The starting design is a 121-residue nanobody (VHH) modelled against the phosphate transport system regulatory protein PhoU from Spirochaetia.

Target sequence: MIQKQLDELKEHVSLMARRAEAILDMALETLEKREETLFQKTVSMDRELNAMEIQMDEKCMRLLALQEPFALDFRYIFSAIKTTRDLERIGDESKTIARWSLRLPGGQVSEDLRELASKAREALKEAAQALVNSDLDAANKVLQLELEVDAIEEKILEVSTDISLALIVRAMERIGDLSTNIAENVIFSVKAQDIRHST

Starting design: QVQLVESGGGLVQAGGSLRLSCAASGFIPKIVFTGWYRQAPGKQRELVAAISRQGTIEYADFVKGRFTISRGNAKNTVYLQMNSLSVEDTAVYYCATLVLDPQTLNLVAYWGQGTQVTVSS

Modelled complex:
Amino acid sequence: MIQKQLDELKEHVSLMARRAEAILDMALETLEKREETLFQKTVSMDRELNAMEIQMDEKCMRLLALQEPFALDFRYIFSAIKTTRDLERIGDESKTIARWSLRLPGGQVSEDLRELASKAREALKEAAQALVNSDLDAANKVLQLELEVDAIEEKILEVSTDISLALIVRAMERIGDLSTNIAENVIFSVKAQDIRHST
Amino acid sequence: QVQLVESGGGLVQAGGSLRLSCAASGFIPKIVFTGWYRQAPGKQRELVAAISRQGTIEYADFVKGRFTISRGNAKNTVYLQMNSLSVEDTAVYYCATLVLDPQTLNLVAYWGQGTQVTVSS
Repeated sequence: MIQKQLDELKEHVSLMARRAEAILDMALETLEKREETLFQKTVSMDRELNAMEIQMDEKCMRLLALQEPFALDFRYIFSAIKTTRDLERIGDESKTIARWSLRLPGGQVSEDLRELASKAREALKEAAQALVNSDLDAANKVLQLELEVDAIEEKILEVSTDISLALIVRAMERIGDLSTNIAENVIFSVKAQDIRHST
Repeated sequence: QVQLVESGGGLVQAGGSLRLSCAASGFIPKIVFTGWYRQAPGKQRELVAAISRQGTIEYADFVKGRFTISRGNAKNTVYLQMNSLSVEDTAVYYCATLVLDPQTLNLVAYWGQGTQVTVSS
């Protein structure tokens, strides 16, 4: 019974991860095309993700209320609460990207901004892979990507004079950072026990 | 690269307290988590407590609220406050840290040499 409910939490978390990826994709499309309708779609998808977080909180609270303390590994429930909050924040940051994309002055997206977007998107992809499959290689890749995201953000902000660009760049860095939090949580959940056997 | 030094172990009477310290030195890359592990004679090494970079904490079931893991103000030190000690807590206590190695970009675990905790009845 409790294992079936934990499996349902895992499915819910997996669905939230896929939705966060889709929201970021929509936001990045908004950045390229600068269309109000794409921004409004991003907002709508983010509202759905927020609702999923509320449903997740309700499921977790019900499971905690049913307590048989020695029969339940609450570690996953608390991890799931934290992870779904990070996923919701990724949706919020994606919405910020889309919002400020409509106000970004001038023509084409710079090569540095495209590279930053690509690395942040890849970090989220690898974080979702790590989360869904307990994939430590994917989690390690997120940590590597964070170093690149930070470097590109610093490069752009060093020369930026535009507020809309700065907000977009910061939102992309925050998505990278939130992806890192998810990846580190996966590493912690798997490796804290496992390294007791290493020499 | 990273060197871990445990301190604070020793002999204590049952019901007593000890505070273990794990200090990291050398070039300290990005830490994912730090944990305390113990090994009693004839037993396998087991997790006692771990703390992630983000502050998430895990305790082994046998801790039962008696121990507290924390990070010092100088972020390179992790503590284990051990209260209400019993003879069953007698073991060598090891600090371990999982880091991202900046040269290989792989996750690597570093271990301290251990500190003896002996609880007398």

All structures here are generated by a model, and the effects on binding are computed from them rather than measured. Numbering is sequential along each chain and follows no antibody scheme.

The nanobody sits across a helical face of PhoU and the loop that follows it. CDR1 and CDR2 gather around the target's Glu184 and Phe188, CDR3 extends to its Leu143 and Gln144, and framework residues meet the loop around its Ile195.

## Candidate 1: L100R

By the model's reckoning, the L100R variant binds about as well as its parent, the starting design. In CDR3, arginine keeps leucine's contact with target Leu143 and adds a hydrogen bond to that residue's backbone. Losses elsewhere, including the backbone hydrogen bonds of binder Leu105, may cancel the gain. The edit is not kept.

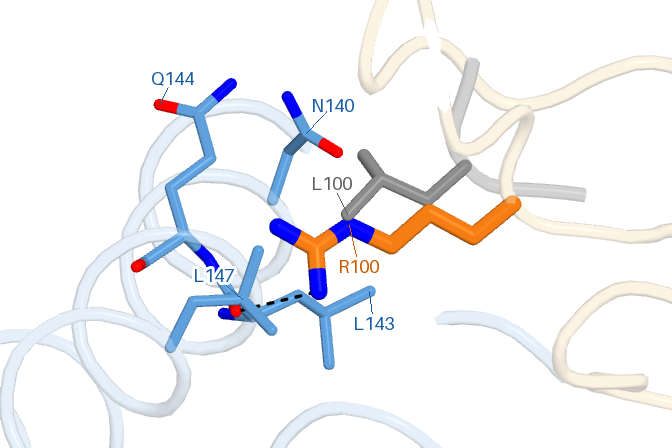
L100R, with the old side chain in gray, the new one in orange, and target residues including Leu143 and Gln144 in blue. In every panel, a dashed line is a polar contact in that particular model; the description keeps to bonds found in a majority of the models.

## Candidate 2: Q54R

Computed for Q54R: far weaker binding than the parent's. Gln54 in CDR2 hydrogen-bonds to target Lys82, Glu184 and the backbone of Asn181. The arginine variant cannot be placed reliably, but a longer, positive side chain plausibly fits this polar network poorly. Glutamine stays.

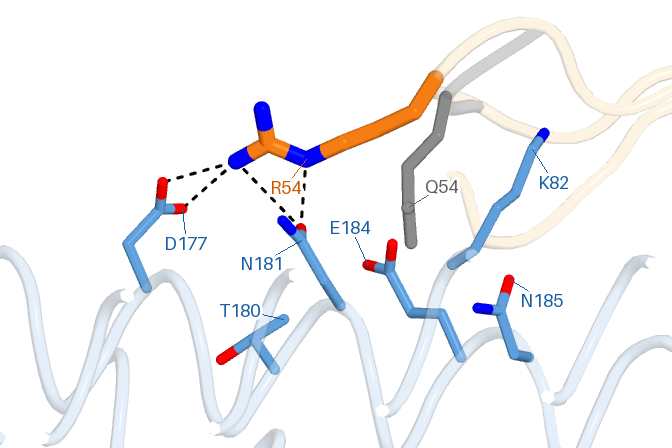
Q54R beside target Lys82, Asn181 and Glu184.

## Candidate 3: L107K

Under L107K, the interface is predicted to become much weaker. Leu107 in CDR3 rests against target Ile187, and with lysine the model finds no dependable binding mode. The likely cost is putting a charge into a nonpolar contact, and the parent stands.

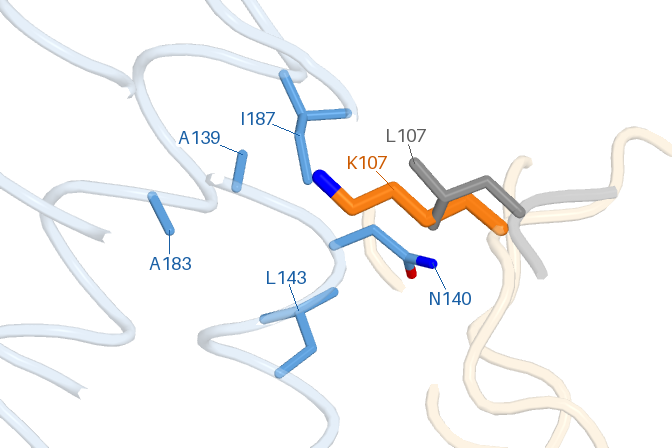
L107K laid onto the parent's pose, near target Leu143 and Ile187.

## Candidate 4: L98D

The model rates the L98D variant a far weaker binder than the parent. Leu98 in CDR3 only grazes target Ile187, Lys191 and Ile195, yet the aspartate variant has no trustworthy placement. A short acid here may be shielded from water without reaching a partner for its charge. The edit is dropped.

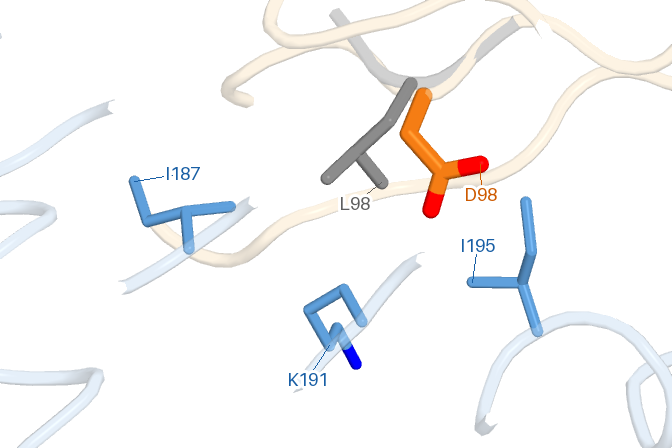
L98D overlaid on the parent's pose, with target Ile187, Lys191 and Ile195.

## Candidate 5: T56L

Computed for T56L: much tighter binding to the target. Thr56 in CDR2 touches only target Phe188, whereas leucine also reaches Ser79 and Asn185. The larger nonpolar side chain appears to fill space against the helices, outweighing the loss of framework contacts with target Arg196 and Ser198. This candidate becomes the parent.

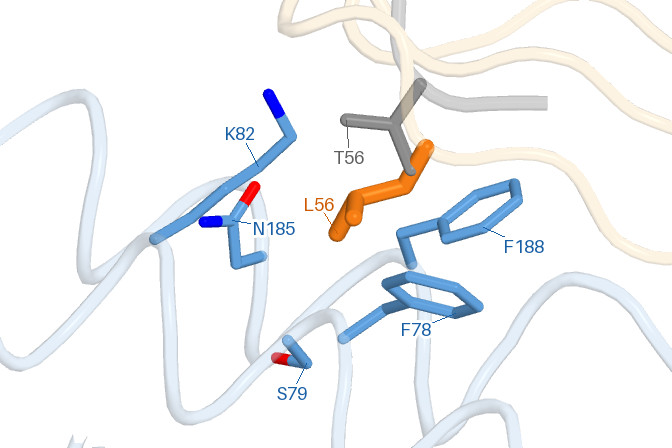
T56L among target Ser79, Asn185 and Phe188.

## Candidate 6: F33E

With F33E, the interface is expected to weaken greatly. Phe33 in CDR1 nestles against target Phe188, Lys191, Ala192 and Ile195, while the glutamate variant yields no convincing complex. Exchanging a ring for a charge probably leaves this largely nonpolar patch poorly covered. Phenylalanine stays.

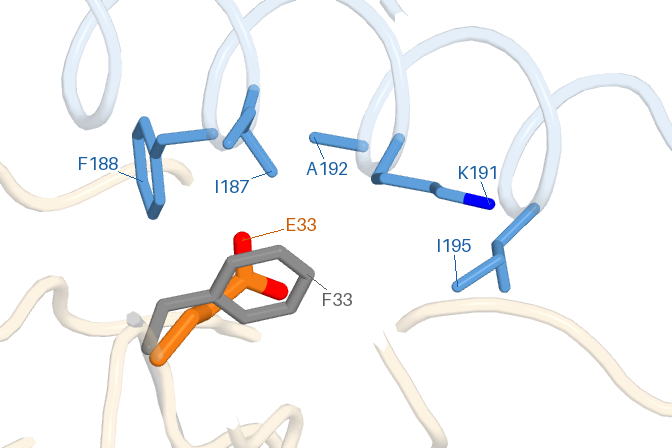
F33E facing target Phe188, Lys191, Ala192 and Ile195.

## Candidate 7: L105H

As modelled, the L105H variant binds far more weakly than the parent and is set aside. Leu105 in CDR3 leans on target Gln144, and its backbone hydrogen-bonds to Asn140 and Gln144. Histidine still touches Gln144 but loses those bonds, suggesting that its rigid ring shifts the loop.

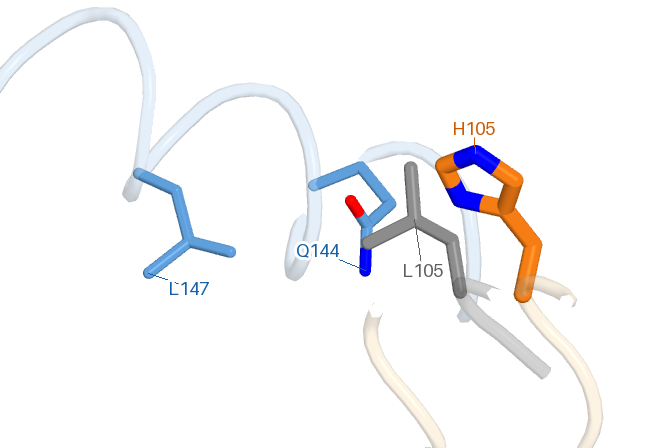
L105H next to target Gln144 and Leu147.

## Candidate 8: F33L

Computed for F33L: a large loss of binding. Leucine retains this CDR1 position's contacts with target Phe188 and Ala192 but no longer reaches Lys191 or Ile195. Taken with F33E, this suggests that the patch needs both nonpolar character and the breadth of a ring. The parent is unchanged.

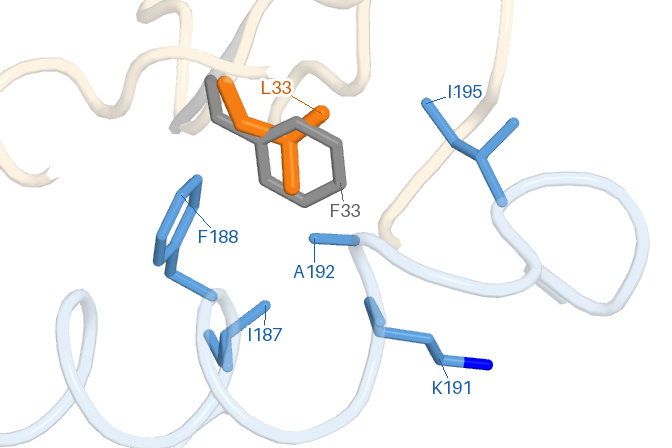
F33L with target Phe188, Lys191, Ala192 and Ile195.

## Candidate 9: L98E

Under L98E, the predicted interface is about as strong as before. In this parent, Leu98 lies against target Lys191, and glutamate keeps that contact while adding a salt bridge. Its extra length may let it pair its charge where aspartate cannot, although the two edits are made on different parents. Leucine is retained.

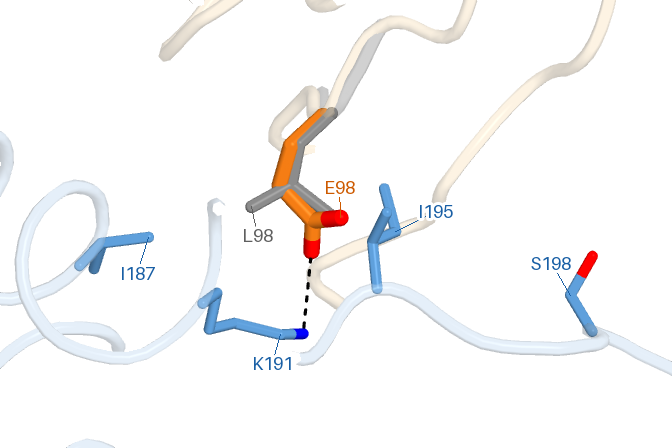
L98E near target Ile187, Lys191 and Ile195.

## Candidate 10: Q54R with Leu56

By the model's reckoning, Q54R on the T56L parent also gives a far weaker binder. Arginine keeps a hydrogen bond to target Asn181 and forms a salt bridge with Asp86, but glutamine's bonds to Lys82 and Glu184 disappear. The new charge pair apparently cannot replace that network, so the edit is dropped again.

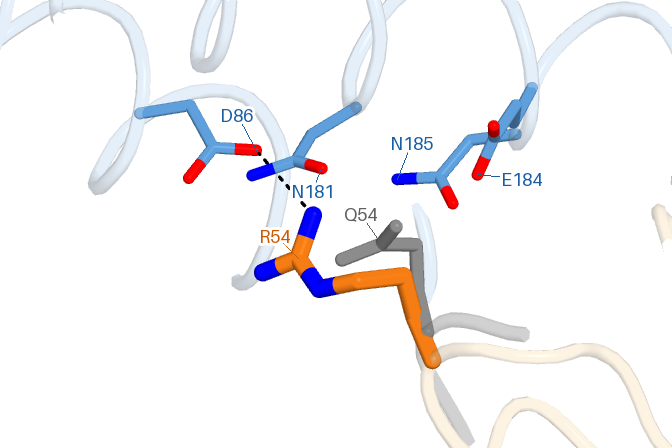
Q54R beside target Asp86, Asn181 and Glu184.

## Candidate 11: V108D

Computed for V108D: weaker binding to the target. Neither valine nor aspartate at this CDR3 position touches PhoU consistently, and the changes elsewhere are gains, so the contacts do not explain the result. Valine stays.

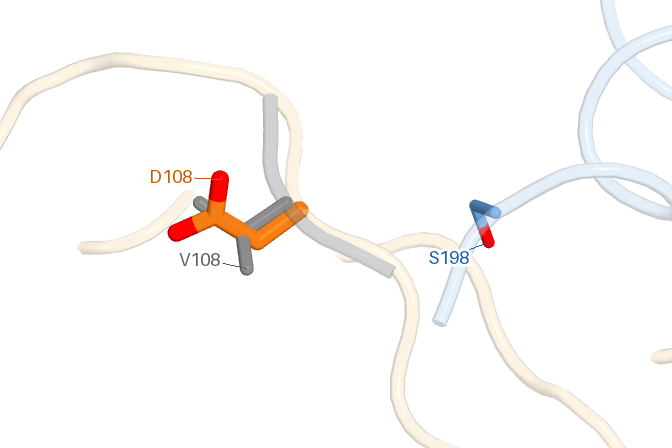
V108D shown with target Ser198.

## Candidate 12: L98V

With L98V, the interface is predicted to weaken. Valine touches target Ile195 in place of Lys191, and binder Ala109 loses its own contact with Ile195. Across the variants at position 98, the ability to reach Lys191 seems to be what matters. The edit is not kept.

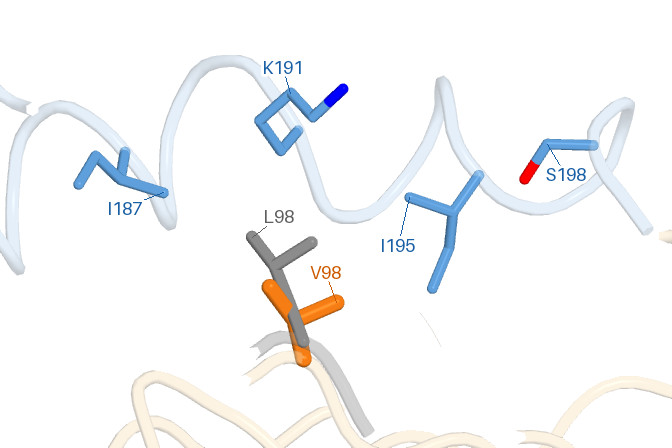
L98V near target Lys191 and Ile195.

## Candidate 13: K30R

The model puts the K30R variant roughly level with the parent. Lys30 in CDR1 forms a salt bridge with target Glu184 in this parent. Arginine preserves it and adds a hydrogen bond to Thr180, which may offer little over bonding to water. Lysine stays.

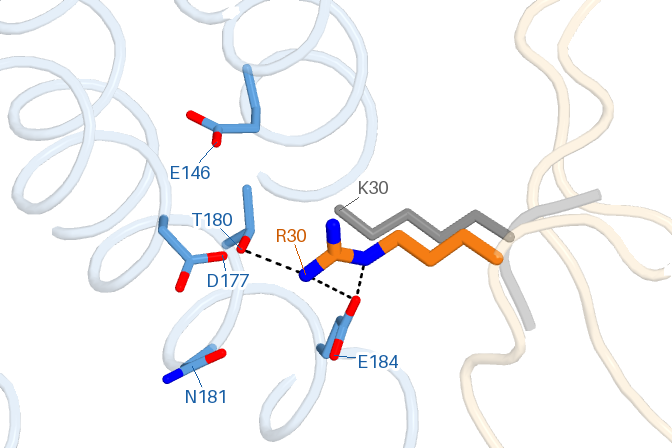
K30R with target Thr180 and Glu184.

## Candidate 14: A109D

Computed for A109D: tighter binding to the target. Alanine and aspartate at this CDR3 position both lie against target Ile195, and elsewhere binder Leu56 gains a contact with target Phe78. Attraction to the target's nearby Arg196 is conceivable, but no salt bridge appears and the cause remains unclear. A109D joins T56L in the parent.

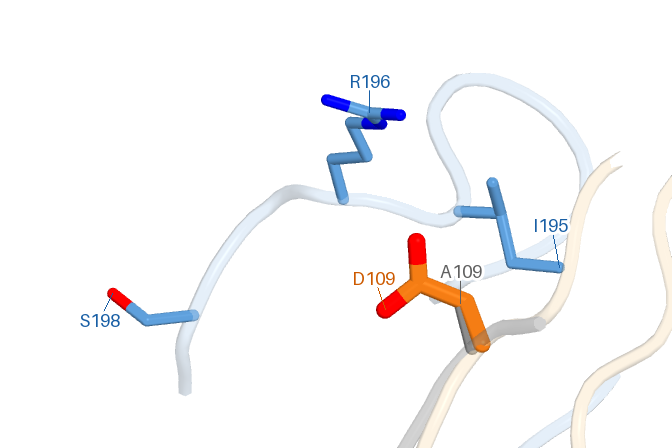
A109D beside target Ile195, Arg196 and Ser198.

## Candidate 15: E58K

Under E58K, the interface is expected to become weaker. Glu58 in CDR2 makes a salt bridge with target Arg75 and a hydrogen bond to Gln193. Lysine still touches Arg75 and Phe188, but it loses those polar links and brings like charges together, which probably explains the decline. Glutamate is retained.

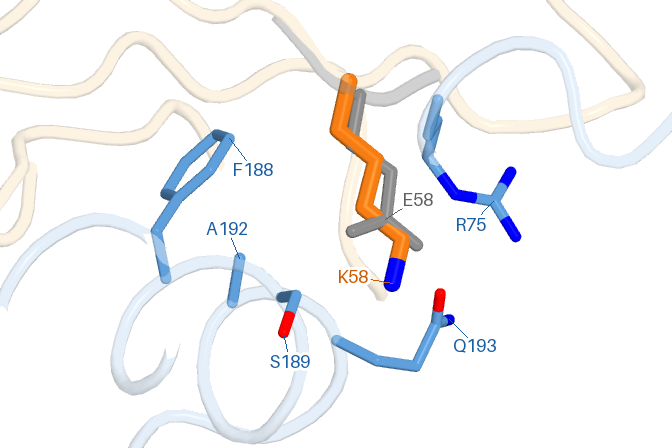
E58K facing target Arg75, Phe188 and Gln193.

## Candidate 16: L105K

As modelled, the L105K variant is about as good a binder as the parent. Lysine gives up the backbone hydrogen bond to target Asn140, keeps the one to Gln144, and adds contact with Leu147. Unlike histidine, its flexible chain seems to let the loop stay anchored. The parent stands.

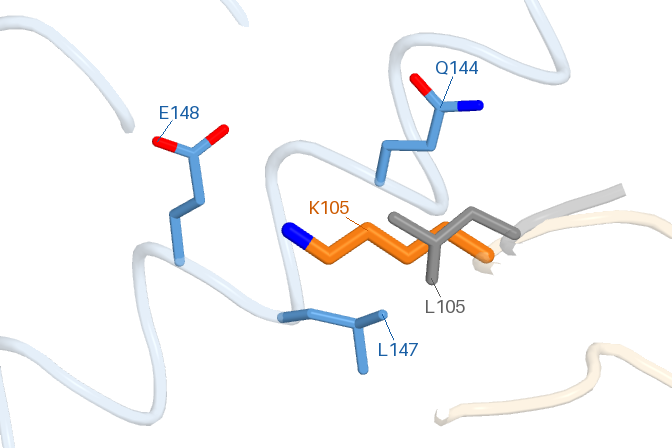
L105K next to target Gln144, Leu147 and Glu148.

## Candidate 17: L100F

Computed for L100F: tighter binding than the parent's. Leu100 meets only target Leu143, while phenylalanine spreads across Leu143, Gln144 and Leu147. The ring probably buries more of this helix than either leucine or arginine does. The edit is carried forward.

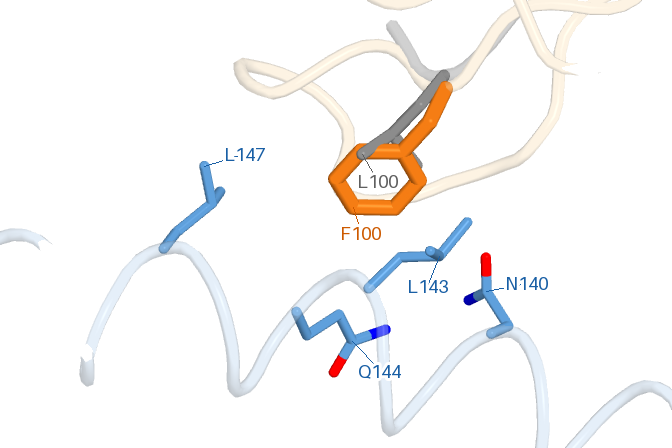
L100F against target Leu143, Gln144 and Leu147.

## The resulting design and what PhoU favors

The best design overall carries T56L, A109D and L100F. It is predicted to bind far better than the starting design, and its interface is modelled with confidence.

Final sequence: QVQLVESGGGLVQAGGSLRLSCAASGFIPKIVFTGWYRQAPGKQRELVAAISRQGLIEYADFVKGRFTISRGNAKNTVYLQMNSLSVEDTAVYYCATLVFDPQTLNLVDYWGQGTQVTVSS

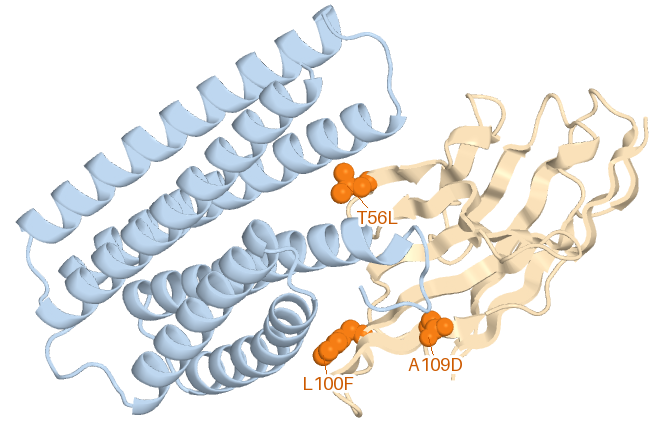
The whole final complex, with the target in pale blue, the binder in pale orange, and the side chains changed by T56L, L100F and A109D as orange spheres.

The predictions favor a binder that covers the target's nonpolar surface around Ile187, Phe188 and Ile195. On the binder, that means an aromatic ring at 33 and leucines at 56 and 107, with Leu56 giving the largest gain. A ring at 100 extends coverage to the target's Leu143 and Leu147. Aspartate at 109 and valine at 108 are preferred to the alternatives tried, for reasons the contacts leave open.

Around this core, the predictions favor closely matched polar partners: glutamine at binder position 54 for target Lys82, Asn181 and Glu184, and an acid at 58 for target Arg75. Binder position 30 accepts lysine or arginine. Position 98 accepts leucine or glutamate, both of which reach target Lys191, and 105 accepts leucine or lysine, both of which keep the backbone bonded to target Gln144.

The changes to avoid, by these predictions, are glutamate or the smaller leucine at 33, lysine at 107, positive charge at 54 or 58, aspartate or valine at 98, and histidine at 105. An added hydrogen bond or salt bridge is not enough to improve computed binding here, and the gains that the contacts can explain come from larger nonpolar side chains that extend an existing contact.